An antibody facing this site on the queuosine biosynthesis protein QueD from Sphingomonas has two kinds of chemistry to satisfy. The helices display leucines and alanines, which invite hydrophobic packing, but among them stand arginines, whose charges need either water or a polar partner.

Target sequence: MRVMVCGSFTATHSCVEGHPHQHEWHVTAWFDALARADARLHRAALDTLLARLDGTTLPADADWNEDIAKQIGLLCNCVKVRVWRQADRLGCEWRPPCSTASS

Starting antibody Fv: VH: EVQLVESGGGLVQPGRSLRLSCAASGFTFKYADFHWARQVPGKGLEWVSGIFVMVPNPEYADSVKGRFAMSRDNAKNSLYLEMNSLRTEDTALYYCAKEGQPSSNYDFFALDVWGQGTTVTVSS VL: DIQMTQSPSSLSASVGDRVTITCRASQSIDLILSWYQQKPGKAPKLLINSASILQSGVPPWFSGSGSGTDFTLTISSLQPEDFATYYCQQSVKFPWTFGQGTKVEIK

Co-folded model of the target and the binder:
Amino acid sequence: MRVMVCGSFTATHSCVEGHPHQHEWHVTAWFDALARADARLHRAALDTLLARLDGTTLPADADWNEDIAKQIGLLCNCVKVRVWRQADRLGCEWRPPCSTASS
Amino acid sequence: EVQLVESGGGLVQPGRSLRLSCAASGFTFKYADFHWARQVPGKGLEWVSGIFVMVPNPEYADSVKGRFAMSRDNAKNSLYLEMNSLRTEDTALYYCAKEGQPSSNYDFFALDVWGQGTTVTVSS
Amino acid sequence: DIQMTQSPSSLSASVGDRVTITCRASQSIDLILSWYQQKPGKAPKLLINSASILQSGVPPWFSGSGSGTDFTLTISSLQPEDFATYYCQQSVKFPWTFGQGTKVEIK
């Protein structure tokens, strides 16, 4: 069974060097619930991670939608992450490159 | 084996500066988040600062904000704590600590590995 | 800031006793609470994360429970190696904060 949780954060990044822009990112993350019994823990984990990002300036070498989705997915051990910027109507999905099909 | 080793502690006078180092090994340093904590002998633990992969600016406890600066050097697998304008209340055993990794599920908000600590004494 | 209050501050117990330590947060921290064990002269050791998840190598007589503001660490049968100081810690909001500690002493 998979659990889906969502949240958002607002941060600054630069589309052009020296011209920082503030954006809101909407994040949806999917977790494998077979490893945990309480979906509230997955929500708390995502909320805590997004609170670290909120109100910050993202690193210029990691402020693209795919970078953000990848980092969230790795840090939260997600099976899928979707990142969406409503103002731009742009987003991406990230999945881990290696499946857990066999050891 | 995951290891953290602090160094740079010593005896200093109030108002002076000191730089602590933390050397890390046994894991991929650039993907980890790190913290400093301190403990006055015989007293409890106090969180001092944290540094994070996804966020360029470290976080600090109010008691040290503006005086301490945390940094990392991914090429040297090392963390630093620059301690300026030291006060007698900064006297403590200082630990560096690693936040847990995602492969352990949900331990990425806990300090799963600690160093042995380095002692800072601030007195006249 | 989120205040973490442990109870009791100290206790004396015998080997085999059931020990219960409580930790209360001044506002909800959901499940984002950790328990640490510290022996004299040693660094803290993570026992439990996320309120109830035992770390690898932690003996099965340790357990954690709770959510929101009220949390409990239980040692179901105290062993000689379990005499130590125990700290809870919230990690949901900066600054991260520890409880004041609970010293478990041999009777």

Numbering runs sequentially along each chain. Antibody residues are labelled heavy or light, and unlabelled residues belong to the target. All structures and binding changes here are computed rather than measured, reflecting how a model judges each variant's interface.

At the start, heavy Asp33 and heavy Glu99 form salt bridges with Arg52, while heavy Phe52, heavy Phe109 and light Phe94 surround it. Heavy Met54 lies against Leu53, Gln71 and Leu75, and CDR-L1 meets the helix around Arg40 and Ala44.

## Variant 1

Problem: What does heavy P56R, in CDR-H2, do to binding?

Solution: The modelled interaction gets much stronger. The proline rested on Thr57 and Pro59. The arginine still touches Thr57, adds a backbone-to-backbone hydrogen bond with it, and bonds to the backbone of Leu58. Proline lacks an amide hydrogen and restricts the chain, so replacing it plausibly lets the two loops pair. Elsewhere, heavy Met54 gains Ile68, while CDR-H3 gives up some contact with His42 and Leu75. This becomes the best design so far.

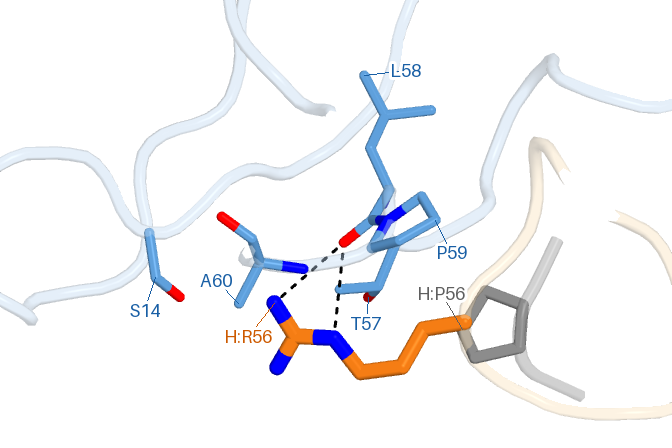
Heavy P56R near Thr57, Leu58 and Pro59, with the old side chain gray, the new one orange and target residues blue. Throughout, dashed lines are the polar contacts of just the one model drawn; some don't hold up in repeat predictions, and the text doesn't count them.

## Variant 2

Problem: How does that design respond to heavy Y106E in CDR-H3 plus light S50V in CDR-L2?

Solution: Predicted affinity is lower, and both mutations are dropped. The tyrosine leaned on Leu41, whereas glutamate finds no lasting partner. Light position 50 touches Leu41 either way, but light Leu31 loses it. Uncovering this leucine is a likely cost, though the two mutations cannot be separated.

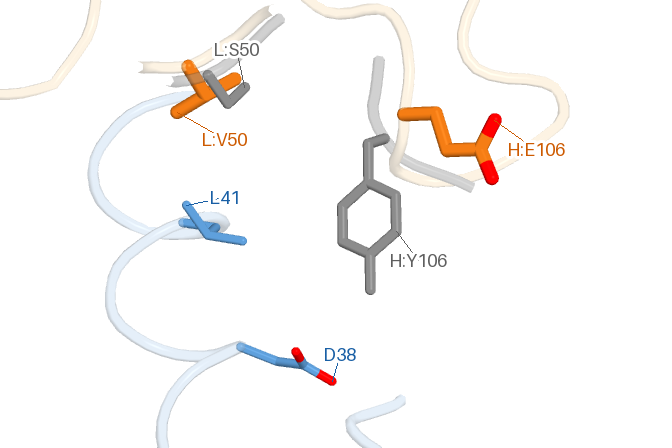
Heavy Y106E and light S50V beside Asp38 and Leu41.

## Variant 3

Problem: What about a larger ring at the same position, heavy Y106W?

Solution: Predicted binding is about the same, so tyrosine stays. Tryptophan keeps Leu41 and also reaches His42, but the added surface brings no evident benefit.

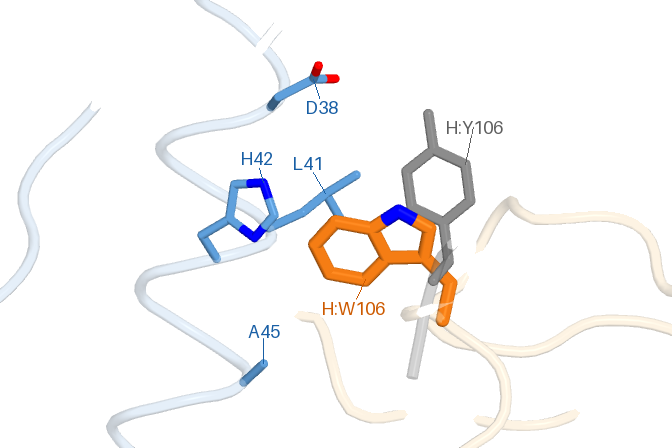
Heavy Y106W with Asp38, Leu41, His42 and Ala45.

## Variant 4

Problem: Heavy F52L makes an aromatic CDR-H2 residue aliphatic. What follows?

Solution: The modelled interaction hardly changes, and the mutation is left out. Leucine lies against Arg52 as phenylalanine does, suggesting that this contact does not require a ring.

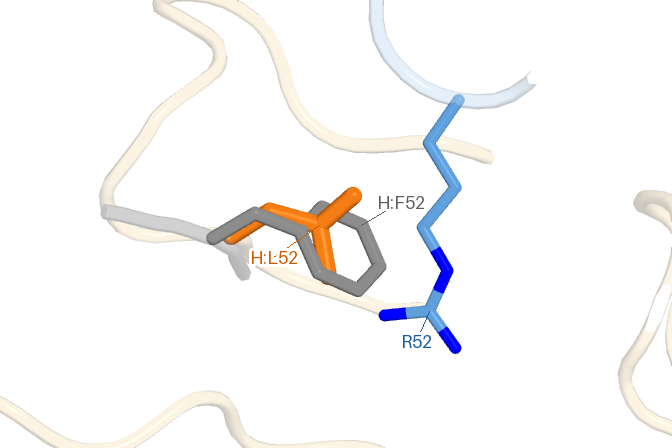
Heavy F52L next to Arg52.

## Variant 5

Problem: What happens when its neighbour grows through heavy V53F?

Solution: Predicted affinity stays level, and valine remains. Valine only grazes Pro59 and Gln71, while phenylalanine settles against Ala62 and Gln71. There seems to be room for bulk here, but little reward.

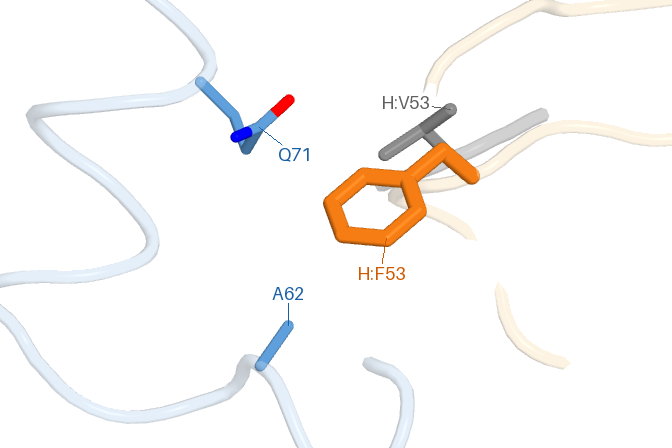
Heavy V53F with Ala62 and Gln71.

## Variant 6

Problem: Light F94Y adds a hydroxyl in CDR-L3. How does binding respond?

Solution: The variant is predicted to bind about as tightly and is set aside. Tyrosine keeps the packing against Arg52 and adds a hydrogen bond to it, and heavy Phe52 gains nearby target leucines. However, heavy Asp33 loses its salt bridge to Arg52, so gains and losses may cancel.

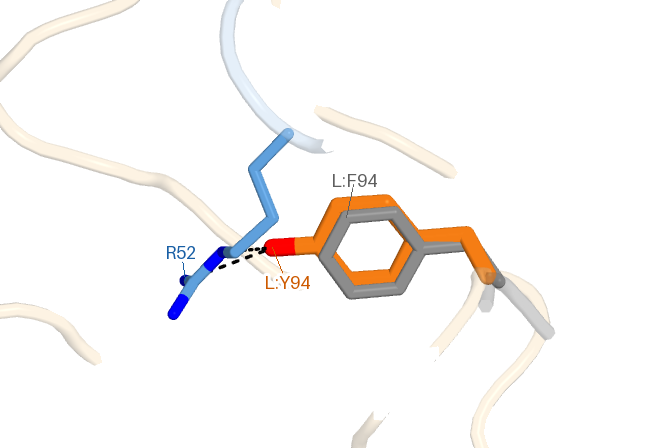
Light F94Y beside Arg52.

## Variant 7

Problem: What comes of combining heavy N57D in CDR-H2 with heavy F108Y in CDR-H3?

Solution: Predicted affinity is higher, and both mutations join the best design so far. Heavy Phe108 touched Leu41 and Ala45, whereas the tyrosine sits against Ala45 and Cys76 and hydrogen-bonds to the Cys76 backbone. Heavy Ser103 gains a backbone hydrogen bond to Asn77, although heavy Arg56 loses its bond to Leu58. Heavy position 57 has no stable target contact before or after. The tyrosine is the more visible change, but this pair alone cannot assign credit.

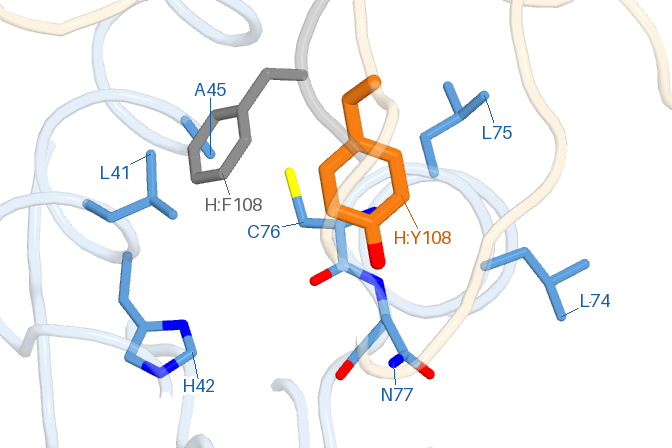
Heavy F108Y among Leu41, Ala45, Cys76 and Asn77.

## Variant 8

Problem: Where do heavy R56N and light S50T take the updated design?

Solution: It is predicted to bind more weakly, so neither is kept. Asparagine preserves the packing and backbone bond with Thr57, and threonine touches Leu41 just as serine does. The contacts do not explain the loss.

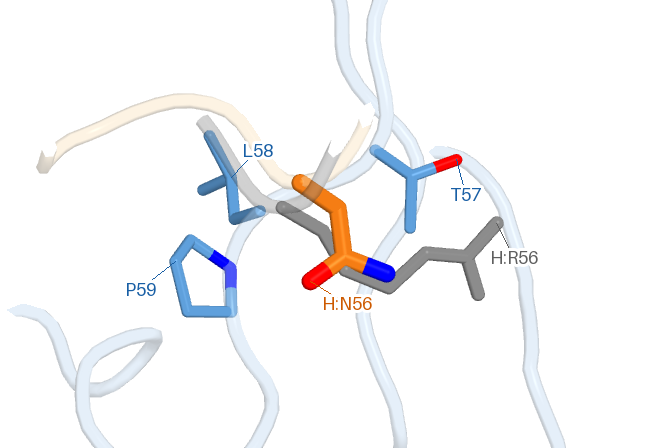
Heavy R56N alongside Thr57, Leu58 and Pro59.

## Variant 9

Problem: Heavy P102G gives CDR-H3 more backbone freedom. What is the effect?

Solution: Modelled binding is essentially unchanged, and proline stays. Its packing against Leu74, Leu75 and Asn77 largely disappears with glycine, and the heavy Ser103 bond to Asn77 is lost. Other residues may compensate, as heavy Tyr31 now meets Lys70 and Leu74, and heavy Gln101 meets Leu75.

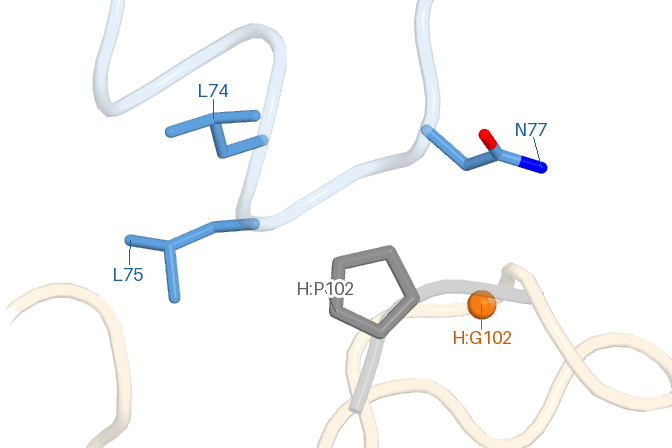
Heavy P102G near Leu74, Leu75 and Asn77.

## Variant 10

Problem: How do heavy Y31F in CDR-H1 and light V92P in CDR-L3 fare together?

Solution: They leave predicted affinity about where it was and are not adopted. The tyrosine only brushes Lys70 and Gln71, and phenylalanine makes no persistent contact. Light position 92 skims Thr48 in either form. Both positions appear peripheral.

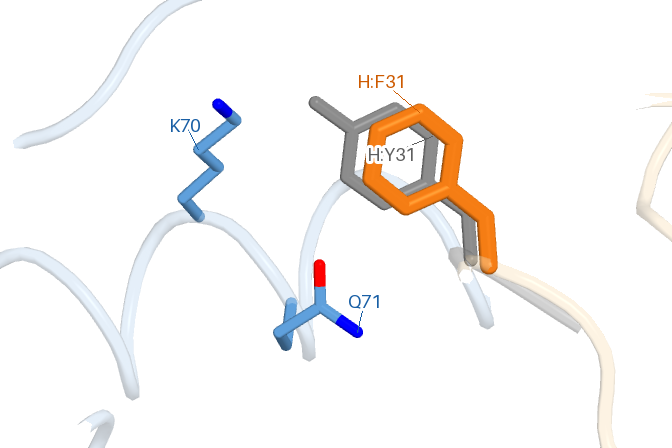
Heavy Y31F with Lys70 and Gln71.

## Variant 11

Problem: What do two tryptophans do, heavy F52W in CDR-H2 and heavy E99W in CDR-H3?

Solution: The modelled interaction gets much weaker, and the pair is discarded. Both rings touch Arg52, but the salt bridge from heavy Glu99 is gone. CDR-H3 also loses contacts with Leu74, Asn77 and His42. Crowding the arginine while removing a countercharge is a plausible cause, though neither mutation is tested alone.

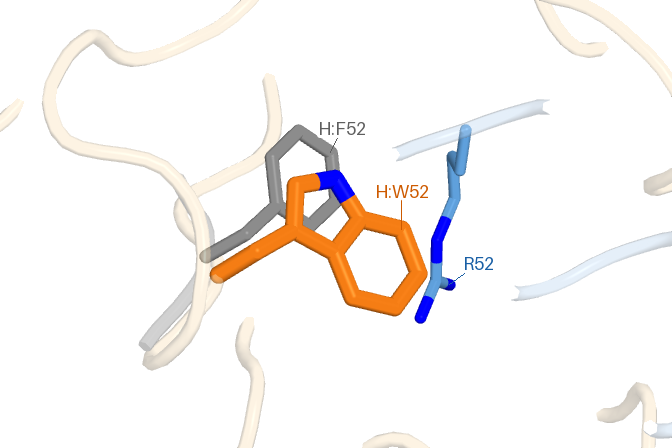
Heavy F52W beside Arg52.

## Variant 12

Problem: What results from heavy D33T in CDR-H1 together with heavy Y108W?

Solution: Predicted affinity is similar, so the design stays as it is. Threonine gives up the salt bridge and scarcely reaches Arg52. Tryptophan adds Leu41 and His42 to the tyrosine's packing partners and bonds to the backbone of Leu75 instead of Cys76, while CDR-H2 gains contact with Leu53 and Leu75. Either this salt bridge is dispensable or the new packing offsets its loss.

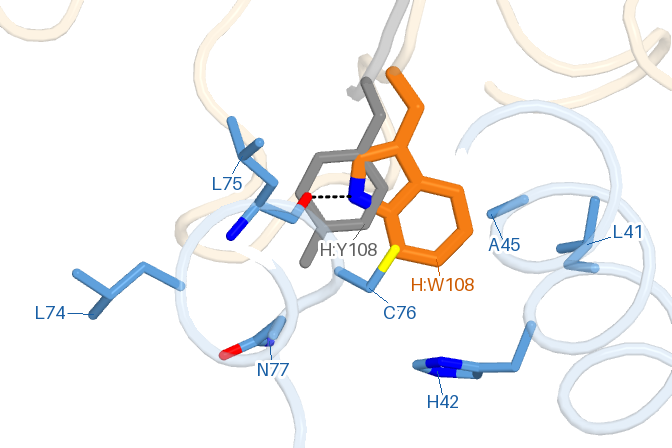
Heavy Y108W among Leu41, His42, Ala45, Leu75 and Cys76.

## Variant 13

Problem: What if heavy Y108F restores the original ring while heavy Asp57 remains?

Solution: The modelled interaction is about as strong, and tyrosine is retained. Phenylalanine keeps Ala45 but loses Cys76, and the heavy Ser103 bond to Asn77 goes too. These bonds therefore seem to matter little. Heavy N57D may have contributed to the gain in variant 7, although no direct contact shows how.

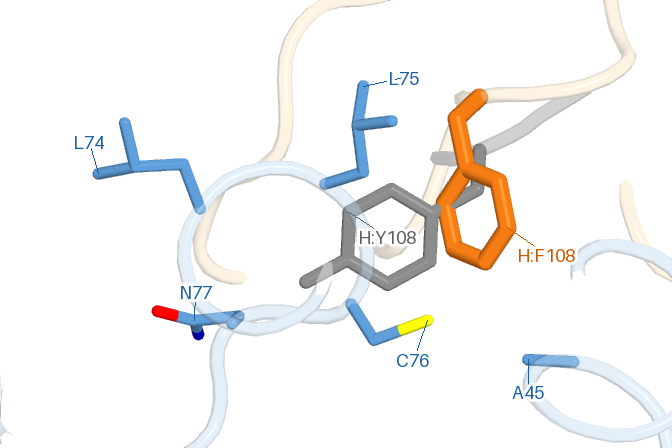
Heavy Y108F with Ala45, Cys76 and Asn77.

## Variant 14

Problem: How does heavy Y108S perform when paired with heavy Y31F?

Solution: Predicted binding barely moves, and neither is carried forward. Serine gives up the ring's contacts with Ala45 and Cys76 but hydrogen-bonds to the Leu75 backbone. Heavy Phe31 again has no steady partner. A ring at heavy position 108 appears optional.

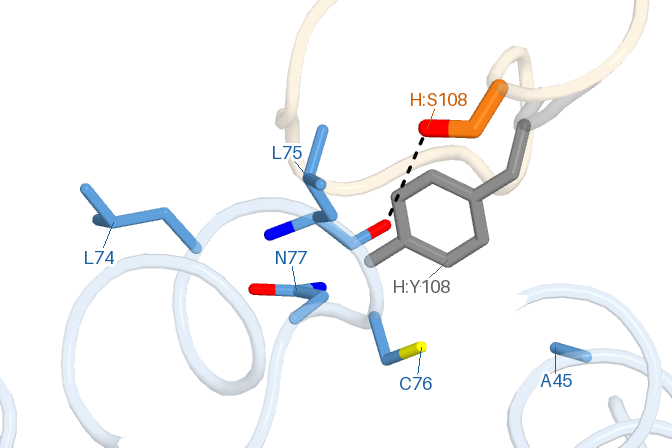
Heavy Y108S near Ala45, Leu75 and Cys76.

## Variant 15

Problem: Light F94L and light W96Q replace two aromatic residues in CDR-L3. What happens?

Solution: The variant is predicted to bind more tightly and becomes the best design so far. Leucine loses the phenylalanine's contact with Arg52, while glutamine, like the tryptophan, only grazes that arginine. Heavy Pro102 also loses Leu74. The contacts do not account for the gain. Less bulk around Arg52 might help, but that is conjecture.

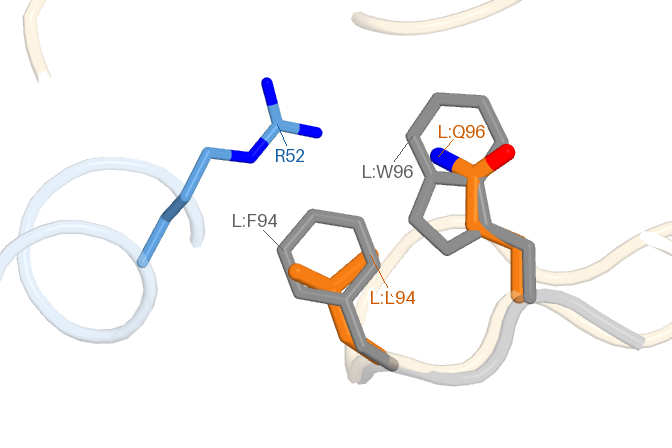
Light F94L and light W96Q around Arg52.

## Variant 16

Problem: What does heavy P102G do in this new background?

Solution: Predicted affinity again holds steady, and proline is kept. It contacts Leu75, Cys76 and Asn77, whereas glycine merely brushes Asn77. Heavy Tyr31 picks up Leu74, and heavy Val53 and heavy Gln101 pick up Leu75, again suggesting compensation.

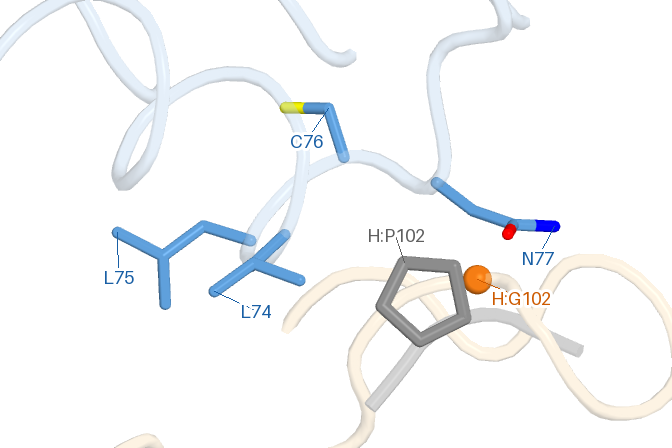
Heavy P102G with Leu74, Leu75, Cys76 and Asn77.

## What this target wants

The best design overall is variant 15, which carries heavy P56R, N57D and F108Y with light F94L and W96Q. Its interface is confidently modelled, and its predicted affinity is much higher than at the start.

Final sequence: VH: EVQLVESGGGLVQPGRSLRLSCAASGFTFKYADFHWARQVPGKGLEWVSGIFVMVRDPEYADSVKGRFAMSRDNAKNSLYLEMNSLRTEDTALYYCAKEGQPSSNYDYFALDVWGQGTTVTVSS VL: DIQMTQSPSSLSASVGDRVTITCRASQSIDLILSWYQQKPGKAPKLLINSASILQSGVPPWFSGSGSGTDFTLTISSLQPEDFATYYCQQSVKLPQTFGQGTKVEIK

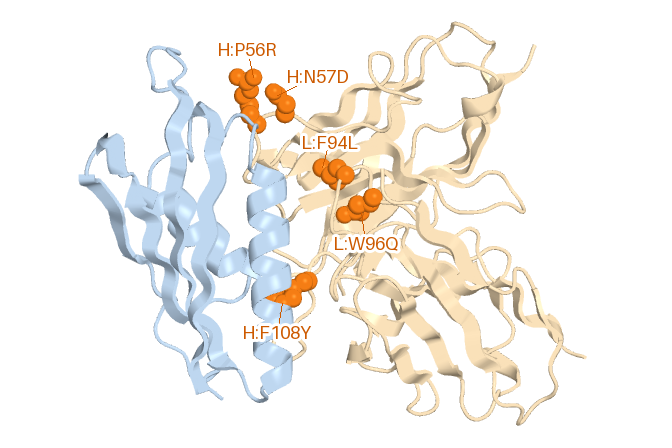
The whole final complex, with the target pale blue, the antibody pale orange and side chains that differ from the start as orange spheres.

The predictions most clearly favor arginine over proline at heavy position 56, where the backbone can pair with Thr57. They also favor two pairs whose individual contributions remain uncertain: heavy Asp57 with heavy Tyr108, and the smaller, nonaromatic light Leu94 with light Gln96.

In the favored interface, Arg52 has acidic partners at heavy positions 33 and 99 and hydrophobic neighbours at heavy positions 52 and 109. Heavy Met54 covers the nonpolar patch around Leu53, Ile68, Ile72 and Leu75, and an aromatic residue at heavy position 106 covers Leu41. Heavy positions 31, 53, 102 and 108 tolerate the substitutions tried, so extra contacts there need not raise predicted affinity.

The changes to avoid all come from paired mutations: tryptophans at heavy positions 52 and 99, and a branched residue at light position 50 combined with either heavy Glu106 or heavy Asn56. Overall, the predictions favor a binder that pairs with the Thr57 backbone, keeps Leu41 covered and offers Arg52 a countercharge without crowding it.